Target, a DUF465 domain-containing protein from Alteromonadales: MTIEKHDLLHEFPDHHHTIRHLKMHDNHFAKLFNQYNELDQEVRHIEEGITAKSDEYLETCKKVRVKLKDELFGMIKQTEATL

Starting nanobody, numbered sequentially like the target: QVQLQESGGGLVQAGGSLRLSCAASGNIISDNATGWYRQAPGKERELVAGIFINGATLYADSVKGRFTISRDNAKNTVYLQMNSLKPEDTAVYYCAVITEGRTPKSPGEAYWGQGTQVTVSS

Predicted structure:
């Protein structure tokens, strides 16, 4: 019954310095980061039964979460490649 | 200051279609989430459709399959195509540009339009 957290620090354990750097210095990254975390919280609330939504709505939220994660990871890798 | 102007509302028969537009006075659509919301008399404002920063879309269950949200970053405009309209869709429709990385579901600090009336007669 445990709902798994998908926050970015758990998703990218080896990239914490780069994440901190980008959050502080890149407004686009900071917005994407916050949007990912808010969407992850919504998914958890639906799965925990706190918020009632359709299965299709939940699946859409999960797909958007994956797309946000992929974009965030792309920025992380690009930043690390320029060091 | 950013201003949002909705247009395209009006009176339409049930089963009809309308297309709403929301033009922003600044170049703010491309790097912010956006959404369409509605408020019927005596009810709370509710999310109808949203676009995340990455372009992904999300719809209220009540409109899924009938409404389509889109944006044109070059024109700094957000659209809502409304098909198969029902009397229950009657409301004032508002657009919003959601700042600070908030989501369409929880807009928080947002820029809001003044609203456009949609009335669907049976």
């Amino acid at each position: 019954m445990t709902i798994e957290k998908h926050d970015l620090l758990h998703e990218f354990p080896d990239h914490h310095h780069t994440i901190r750097h980008l959050k502080m210095h890149d407004n686009h990254f900071a917005k994407l980061f916050n949007q990912y975390n808010e969407l992850d919280q919504e998914v958890r609330h639906i799965e925990e039964g706190i918020t009632a939504k359709s299965d299709e709505y939940l699946e859409t939220c999960k797909k958007v979460r994956v797309k946000l994660k992929d974009e965030l990871f792309g920025m992380i890798k690009q930043t690390e490649a320029t060091l | 200051q950013v201003q949002l102007q909705e247009s395209g509302g009006g009176l339409v028969q049930a089963g009809g279609s309308l297309r709403l537009s929301c033009a922003a006075s600044g170049n703010i659509i491309s790097d912010n989430a956006t959404g369409w919301y509605r408020q019927a008399p005596g009810k709370e404002r509710e999310l109808v459709a949203g676009i995340f920063i990455n372009g992904a879309t999300l719809y209220a269950d009540s409109v899924k399959g009938r409404f389509t949200i889109s944006r044109d970053n070059a024109k700094n405009t957000v659209y809502l195509q409304m098909n198969s309209l029902k009397p229950e869709d009657t409301a004032v429709y508002y657009c919003a540009v959601i700042t600070e990385g908030r989501t369409p579901k929880s807009p928080g600090e947002a820029y809001w339009g003044q609203g456009t009336q949609v009335t669907v007669s049976s």

All structures and binding effects here are computed predictions, not measurements.

## Step 1: Binder Gly101

Does p.Gly101Phe improve or worsen binding?

Prediction: It worsens it greatly. In the starting design, our baseline, this CDR3 glycine hydrogen-bonds through its backbone to target Asn34 and the backbone of target Gln35. The mutant has no reliable pose, suggesting that so close an approach to the helix leaves little room for a ring.

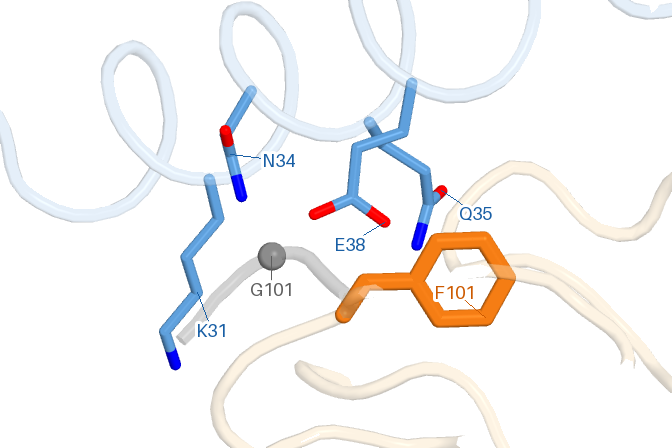
p.Gly101Phe overlaid on the baseline pose (old residue gray, new orange), with target Lys31, Asn34, Gln35 and Glu38 in blue. Dashes in these pictures mark polar contacts in a single prediction; a bond that most other predictions lack is treated as absent in the text.

## Step 2: Across the CDRs

What's the binding outcome of p.Asp31Ile/p.Phe52Tyr/p.Gly101Ser?

Prediction: A large reduction. Isoleucine cannot reproduce binder Asp31's hydrogen bond to target His28 or salt bridge with target Lys31. Tyrosine adds a hydroxyl where binder Phe52 meets target Gln35, Leu39 and Val64, and serine may crowd CDR3. The mutant's placement is uncertain, and no single mutation can be blamed.

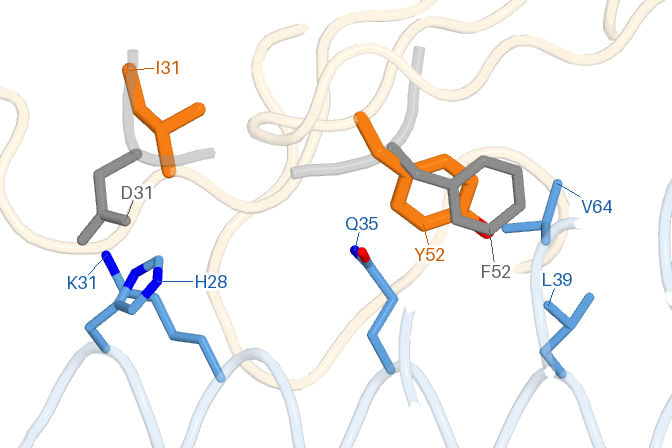
p.Asp31Ile/p.Phe52Tyr overlaid on the baseline pose, with target His28, Lys31, Gln35, Leu39 and Val64.

## Step 3: Binder Asn32

You need a binder at least as good as the baseline. Does p.Asn32Gly clear that bar?

Prediction: No, it falls far short. This CDR1 asparagine hydrogen-bonds to target Lys31, and without it no convincing complex emerges. Glycine may both forfeit that bond and make the loop too flexible.

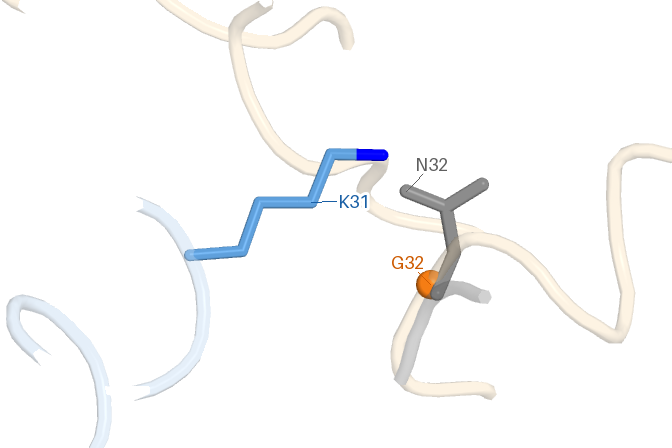
p.Asn32Gly overlaid on the baseline pose, beside target Lys31.

## Step 4: Binder Tyr59 and Lys105

Could p.Tyr59Val/p.Lys105Thr give the binder a tighter hold?

Prediction: Yes, a tighter hold. In CDR3, Lys105 rests against target Glu42 but also lies near the positive target Lys53. Threonine only grazes target Glu42 and Tyr57, while CDR2 position 59 brushes that tyrosine before and after. Binder Ile53 and Asp61 gain packing on target His28 and Tyr57 respectively, and binder Thr103 loses its backbone hydrogen bond to target Glu38. Relief of charge repulsion is plausible, though neither mutation is tested alone. Both enter the baseline.

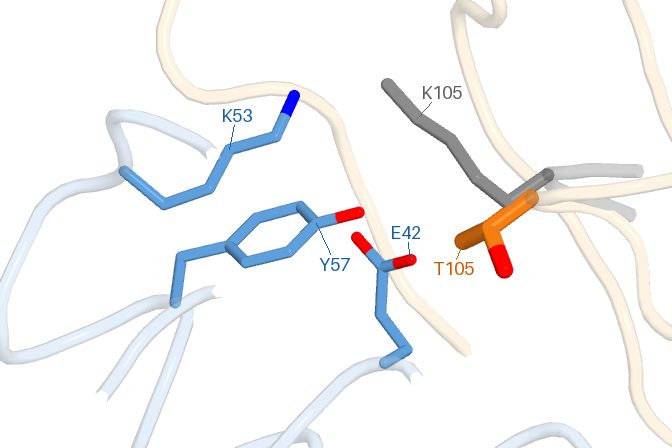
p.Lys105Thr with target Glu42, Lys53 and Tyr57.

## Step 5: CDR1 and CDR3

Does p.Asp31Phe/p.Asn32Met/p.Gly101Asp impair binding?

Prediction: Yes, severely. Hydrophobic side chains replace the polar CDR1 pair that bonds to target His28 and Lys31, and a carboxylate arrives where CDR3 meets the backbone of target Gln35. Any of these could explain why the mutant finds no dependable pose.

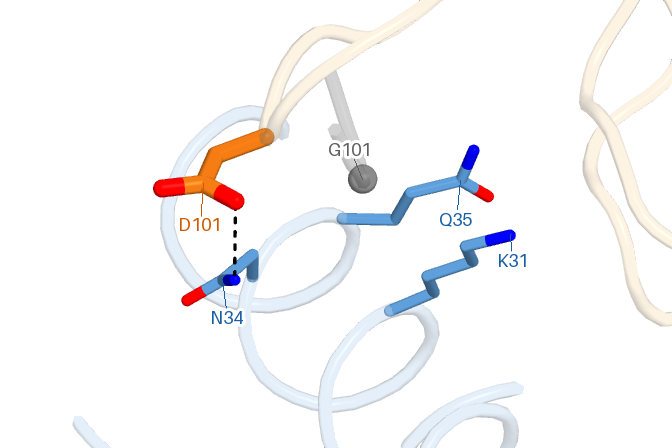
p.Gly101Asp with target Lys31, Asn34 and Gln35.

## Step 6: Binder Asp31 and Glu100

Is binding better or worse with p.Asp31Ile/p.Glu100Tyr?

Prediction: Much worse. CDR1 gives up the charge that pairs with target Lys31. Binder Glu100 bonds to target Asn34 through its backbone, which tyrosine could do in principle, but the complex is too uncertain to show whether that bond survives.

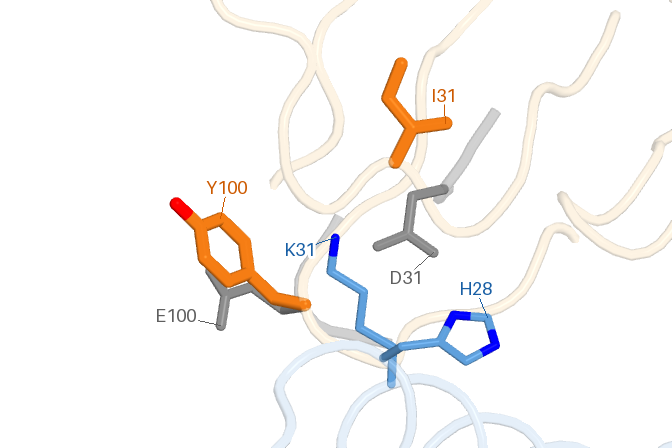
p.Asp31Ile/p.Glu100Tyr overlaid on the baseline pose, with target His28 and Lys31.

## Step 7: Binder Gly101

What does p.Gly101Glu do to binding?

Prediction: It reduces it sharply. Glutamate lies against target Asn34 and hydrogen-bonds to it, but the backbone bond to target Gln35 disappears, as does binder Arg102's salt bridge with target Glu38. Accommodating a side chain seems to disturb the loop at a cost that the new contacts cannot repay.

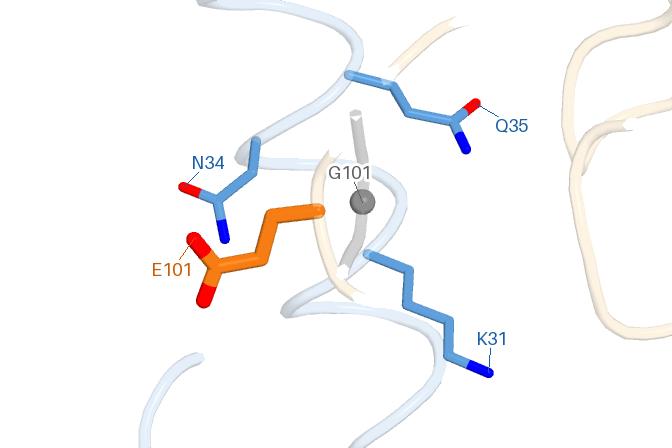
p.Gly101Glu with target Lys31, Asn34 and Gln35.

## Step 8: Binder Ala33, Glu100 and Ser106

Does p.Ala33Asn/p.Glu100Asp/p.Ser106Arg at least match the baseline?

Prediction: No, it falls far below. Binder Ala33 and Ser106 only skim target Gln35 and Glu38 respectively, and both grow larger, while the CDR3 residue whose backbone bonds to target Asn34 shortens. Crowding or altered loop shape is possible, but no trustworthy pose is available to tell.

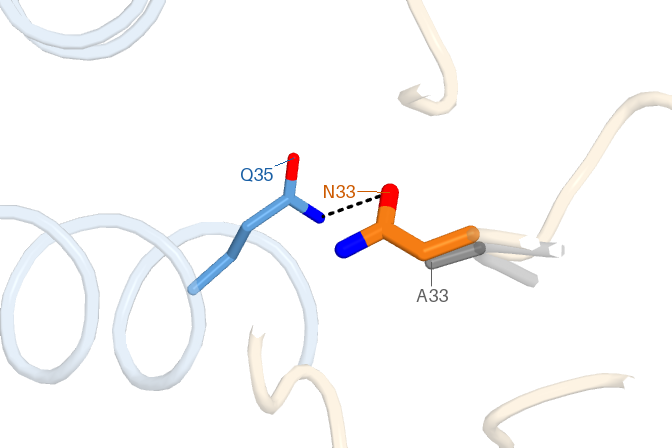
p.Ala33Asn beside target Gln35.

## Step 9: Binder Leu58 and Glu100

Could p.Leu58Glu/p.Glu100Tyr tighten the hold?

Prediction: No, it is far looser. In CDR2, Leu58 nestles against target Tyr57, Thr60 and Cys61, a patch that probably suits a hydrophobic side chain better than a charge. The mutant cannot be placed reliably, and the CDR3 tyrosine may share the blame.

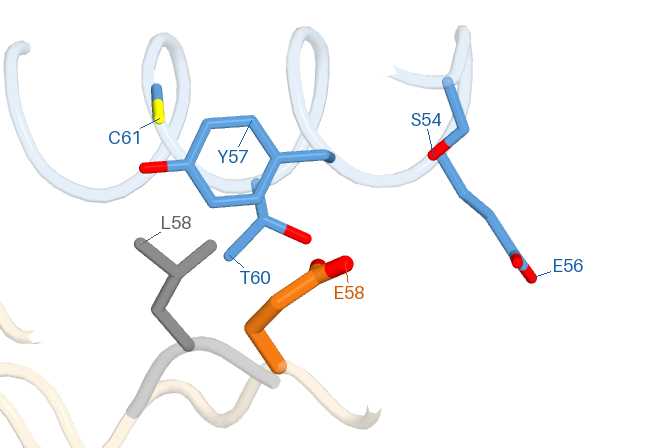
p.Leu58Glu with target Ser54, Glu56, Tyr57, Thr60 and Cys61.

## Step 10: Binder Leu58 and Val59

Does p.Leu58Trp/p.Val59Phe impair binding?

Prediction: Yes, greatly. Tryptophan still meets target Tyr57 and Thr60 but misses Cys61, and phenylalanine makes no lasting contact. Binder Asp61 loses its packing on target Tyr57 and its bond to the backbone of target Ser54, and approaches the like-charged target Glu56. The added bulk may displace this edge of the interface, outweighing a new hydrogen bond from binder Thr105 to target Glu42.

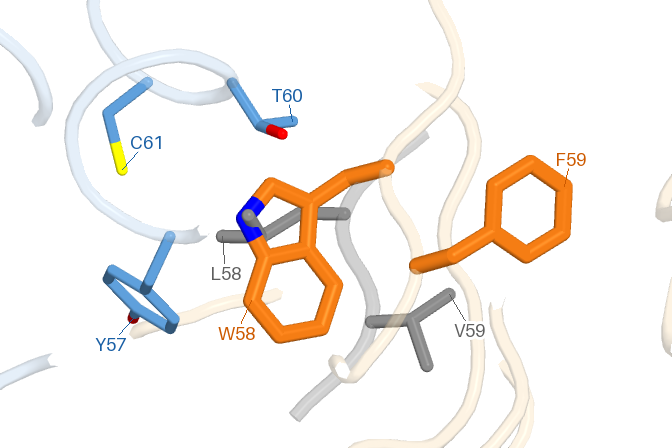
p.Leu58Trp/p.Val59Phe with target Tyr57, Thr60 and Cys61.

## Step 11: Binder Asp31

Can you tell whether p.Asp31Glu improves or worsens binding?

Prediction: Neither; it looks neutral. The longer acid keeps the backbone hydrogen bond to target Lys31 but loses the salt bridge and the bond to target His28. Those contacts thus appear dispensable, at least while the position stays acidic. The baseline keeps Asp31.

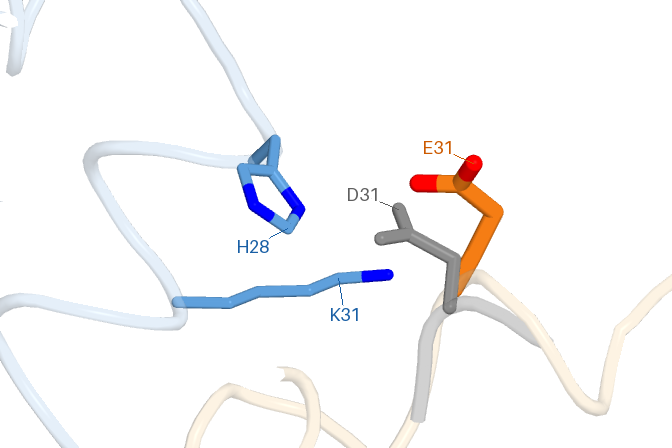
p.Asp31Glu with target His28 and Lys31.

## Step 12: Binder Leu58 and Thr103

What's the binding outcome of p.Leu58Pro/p.Thr103Val?

Prediction: A steep reduction. Proline replaces the leucine lying on target Tyr57, Thr60 and Cys61 and may distort the backbone. Valine removes a hydroxyl beside the polar target Gln35 and Glu38. No clear pose results, and the two effects cannot be separated.

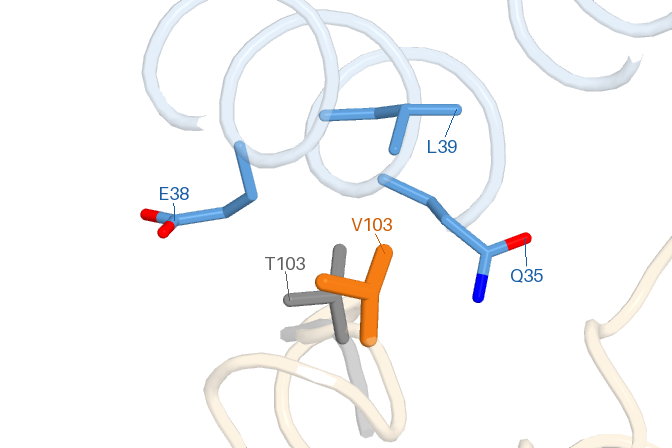
p.Thr103Val with target Gln35, Glu38 and Leu39.

## Step 13: Binder Leu58

Is p.Leu58Ser at least as good as the baseline?

Prediction: No, it misses by a wide margin. Serine reaches target Tyr57 but not Thr60 or Cys61. Other binder residues lose contacts with target His28, Lys31 and Ser54 and gain some with Gln35 and Glu42. This lone mutation suggests that leucine's nonpolar bulk helps seat the whole binder.

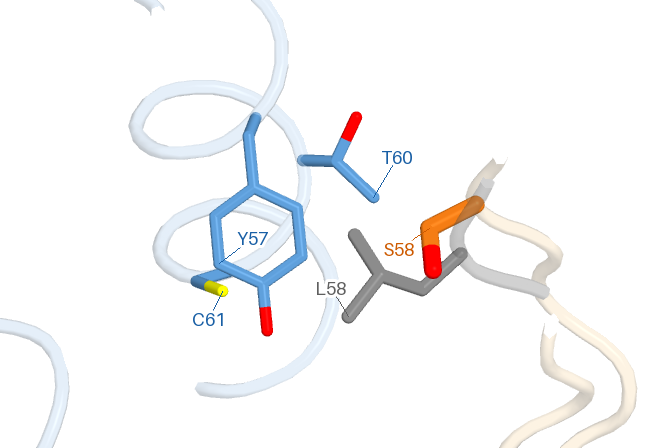
p.Leu58Ser with target Tyr57, Thr60 and Cys61.

## Step 14: Binder Gly101

Could p.Gly101Asn strengthen the grip?

Prediction: No, it loosens it. Asparagine leans on target Asn34, but the backbone bond to target Gln35 is lost. The penalty is milder than with glutamate, yet even an uncharged side chain seems to hinder the backbones' approach.

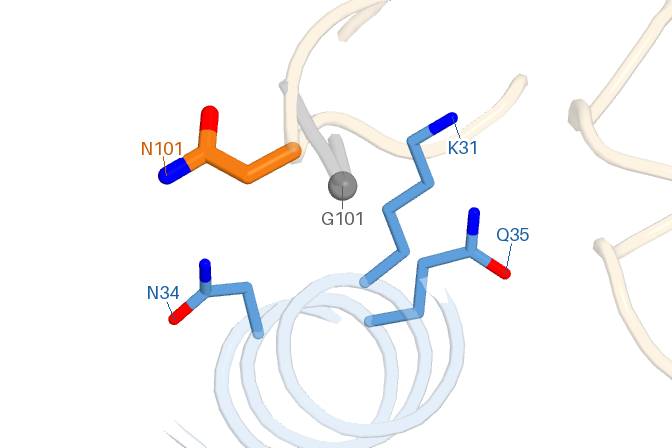
p.Gly101Asn with target Lys31, Asn34 and Gln35.

## Step 15: Binder Ala56

Does p.Ala56Ser impair binding?

Prediction: No, it improves it. This CDR2 residue sits against target Val64 either way. Binder Phe52 gains packing on target Gln35 and binder Thr103 on target Leu39, while binder Ile53 leaves target His28. The local contact does not explain the gain, which may reflect a subtle reseating. Ser56 joins the baseline.

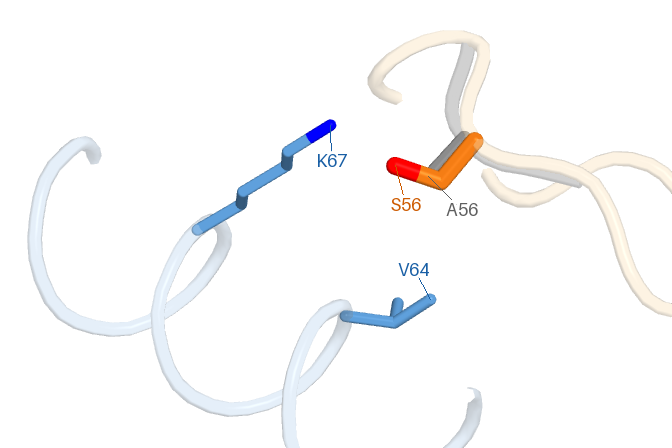
p.Ala56Ser with target Val64 and Lys67.

## Step 16: Binder Asn54 and Leu58

Does p.Asn54Phe/p.Leu58Asp help or harm binding?

Prediction: It harms it badly. A large ring replaces the CDR2 asparagine touching target Leu68, and a short acid replaces the leucine on target Tyr57, Thr60 and Cys61. No credible pose remains. Step 13 makes the loss of leucine a likely cause, but the ring is not tested alone.

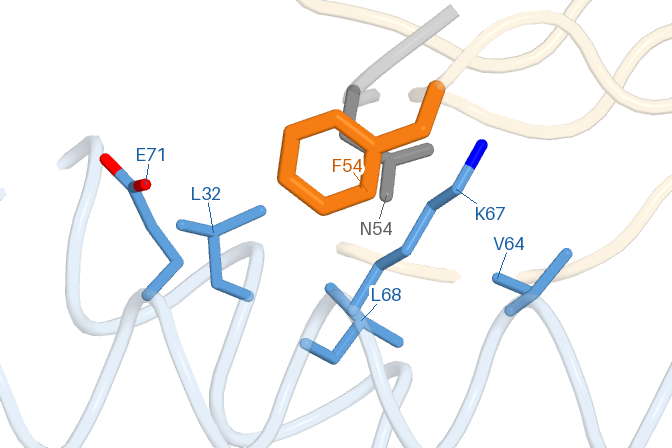
p.Asn54Phe with target Leu32, Val64, Lys67, Leu68 and Glu71.

## Step 17: CDR2 and CDR3

What happens to binding with p.Asn54Thr/p.Ser56Met/p.Thr105Tyr?

Prediction: It improves. Binder Thr54 keeps contact with target Leu68 and adds Lys67. Binder Met56 spans target Lys63, Val64 and Lys67, plausibly using the lysines' hydrocarbon stems. Binder Tyr105 packs against target Leu39 and Glu42 and hydrogen-bonds to the target backbone at Glu38 and Leu39. Binder Thr103 trades packing on target Gln35 and Leu39 for a hydrogen bond to Glu38, and binder Leu58 leaves target Cys61. Broader coverage of the helices probably helps, though no mutation can take sole credit. All three are kept.

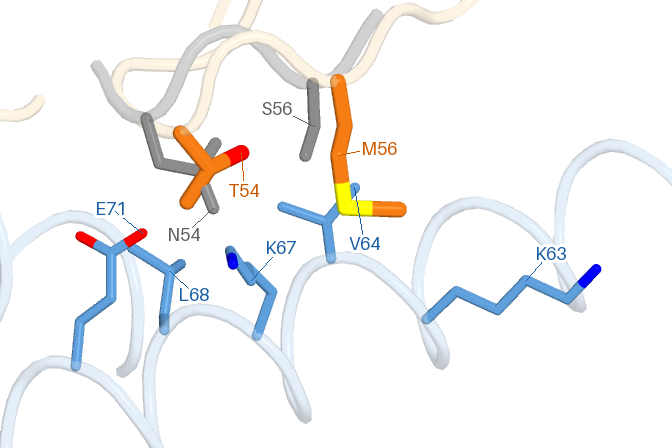
p.Asn54Thr/p.Ser56Met with target Lys63, Val64, Lys67, Leu68 and Glu71.

## What the predictions favor

The best design carries p.Asn54Thr/p.Ala56Met/p.Tyr59Val/p.Lys105Tyr relative to the start and is predicted to bind far better, with a confidently modelled interface.

Its sequence: QVQLQESGGGLVQAGGSLRLSCAASGNIISDNATGWYRQAPGKERELVAGIFITGMTLVADSVKGRFTISRDNAKNTVYLQMNSLKPEDTAVYYCAVITEGRTPYSPGEAYWGQGTQVTVSS

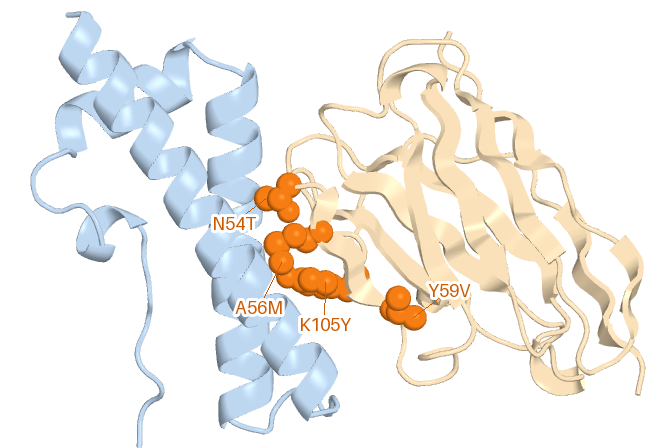
The final complex, target pale blue and binder pale orange, with side chains that differ from the start as orange spheres.

The predictions favor a CDR3 lying close along the target helix from Asn34 to Glu42. On the binder, that means glycine at 101 for backbone bonding, Arg102 and Thr103 as polar partners for target Glu38, and an uncharged residue at 105, where tyrosine offers both packing and hydrogen bonding.

In CDR2, they favor hydrophobic Phe52 and Ile53 against target Leu32, Gln35, Leu39 and Val64, and binder Leu58 against target Tyr57 and Thr60. Binder Thr54 and Met56, supported only in combination with Tyr105, cover target Lys63, Val64, Lys67 and Leu68. At the edges, the binder keeps an acid at 31 and asparagine at 32, while framework Asp61 hydrogen-bonds to target Ser54 and framework Lys64 forms a salt bridge with target Glu56.

The clearest things to avoid in the binder are a side chain at 101, glycine at 32 and a small polar residue at 58. Acids, proline and tryptophan at 58, and hydrophobic residues at 31, are also suspect, although their poor predictions all come alongside other mutations.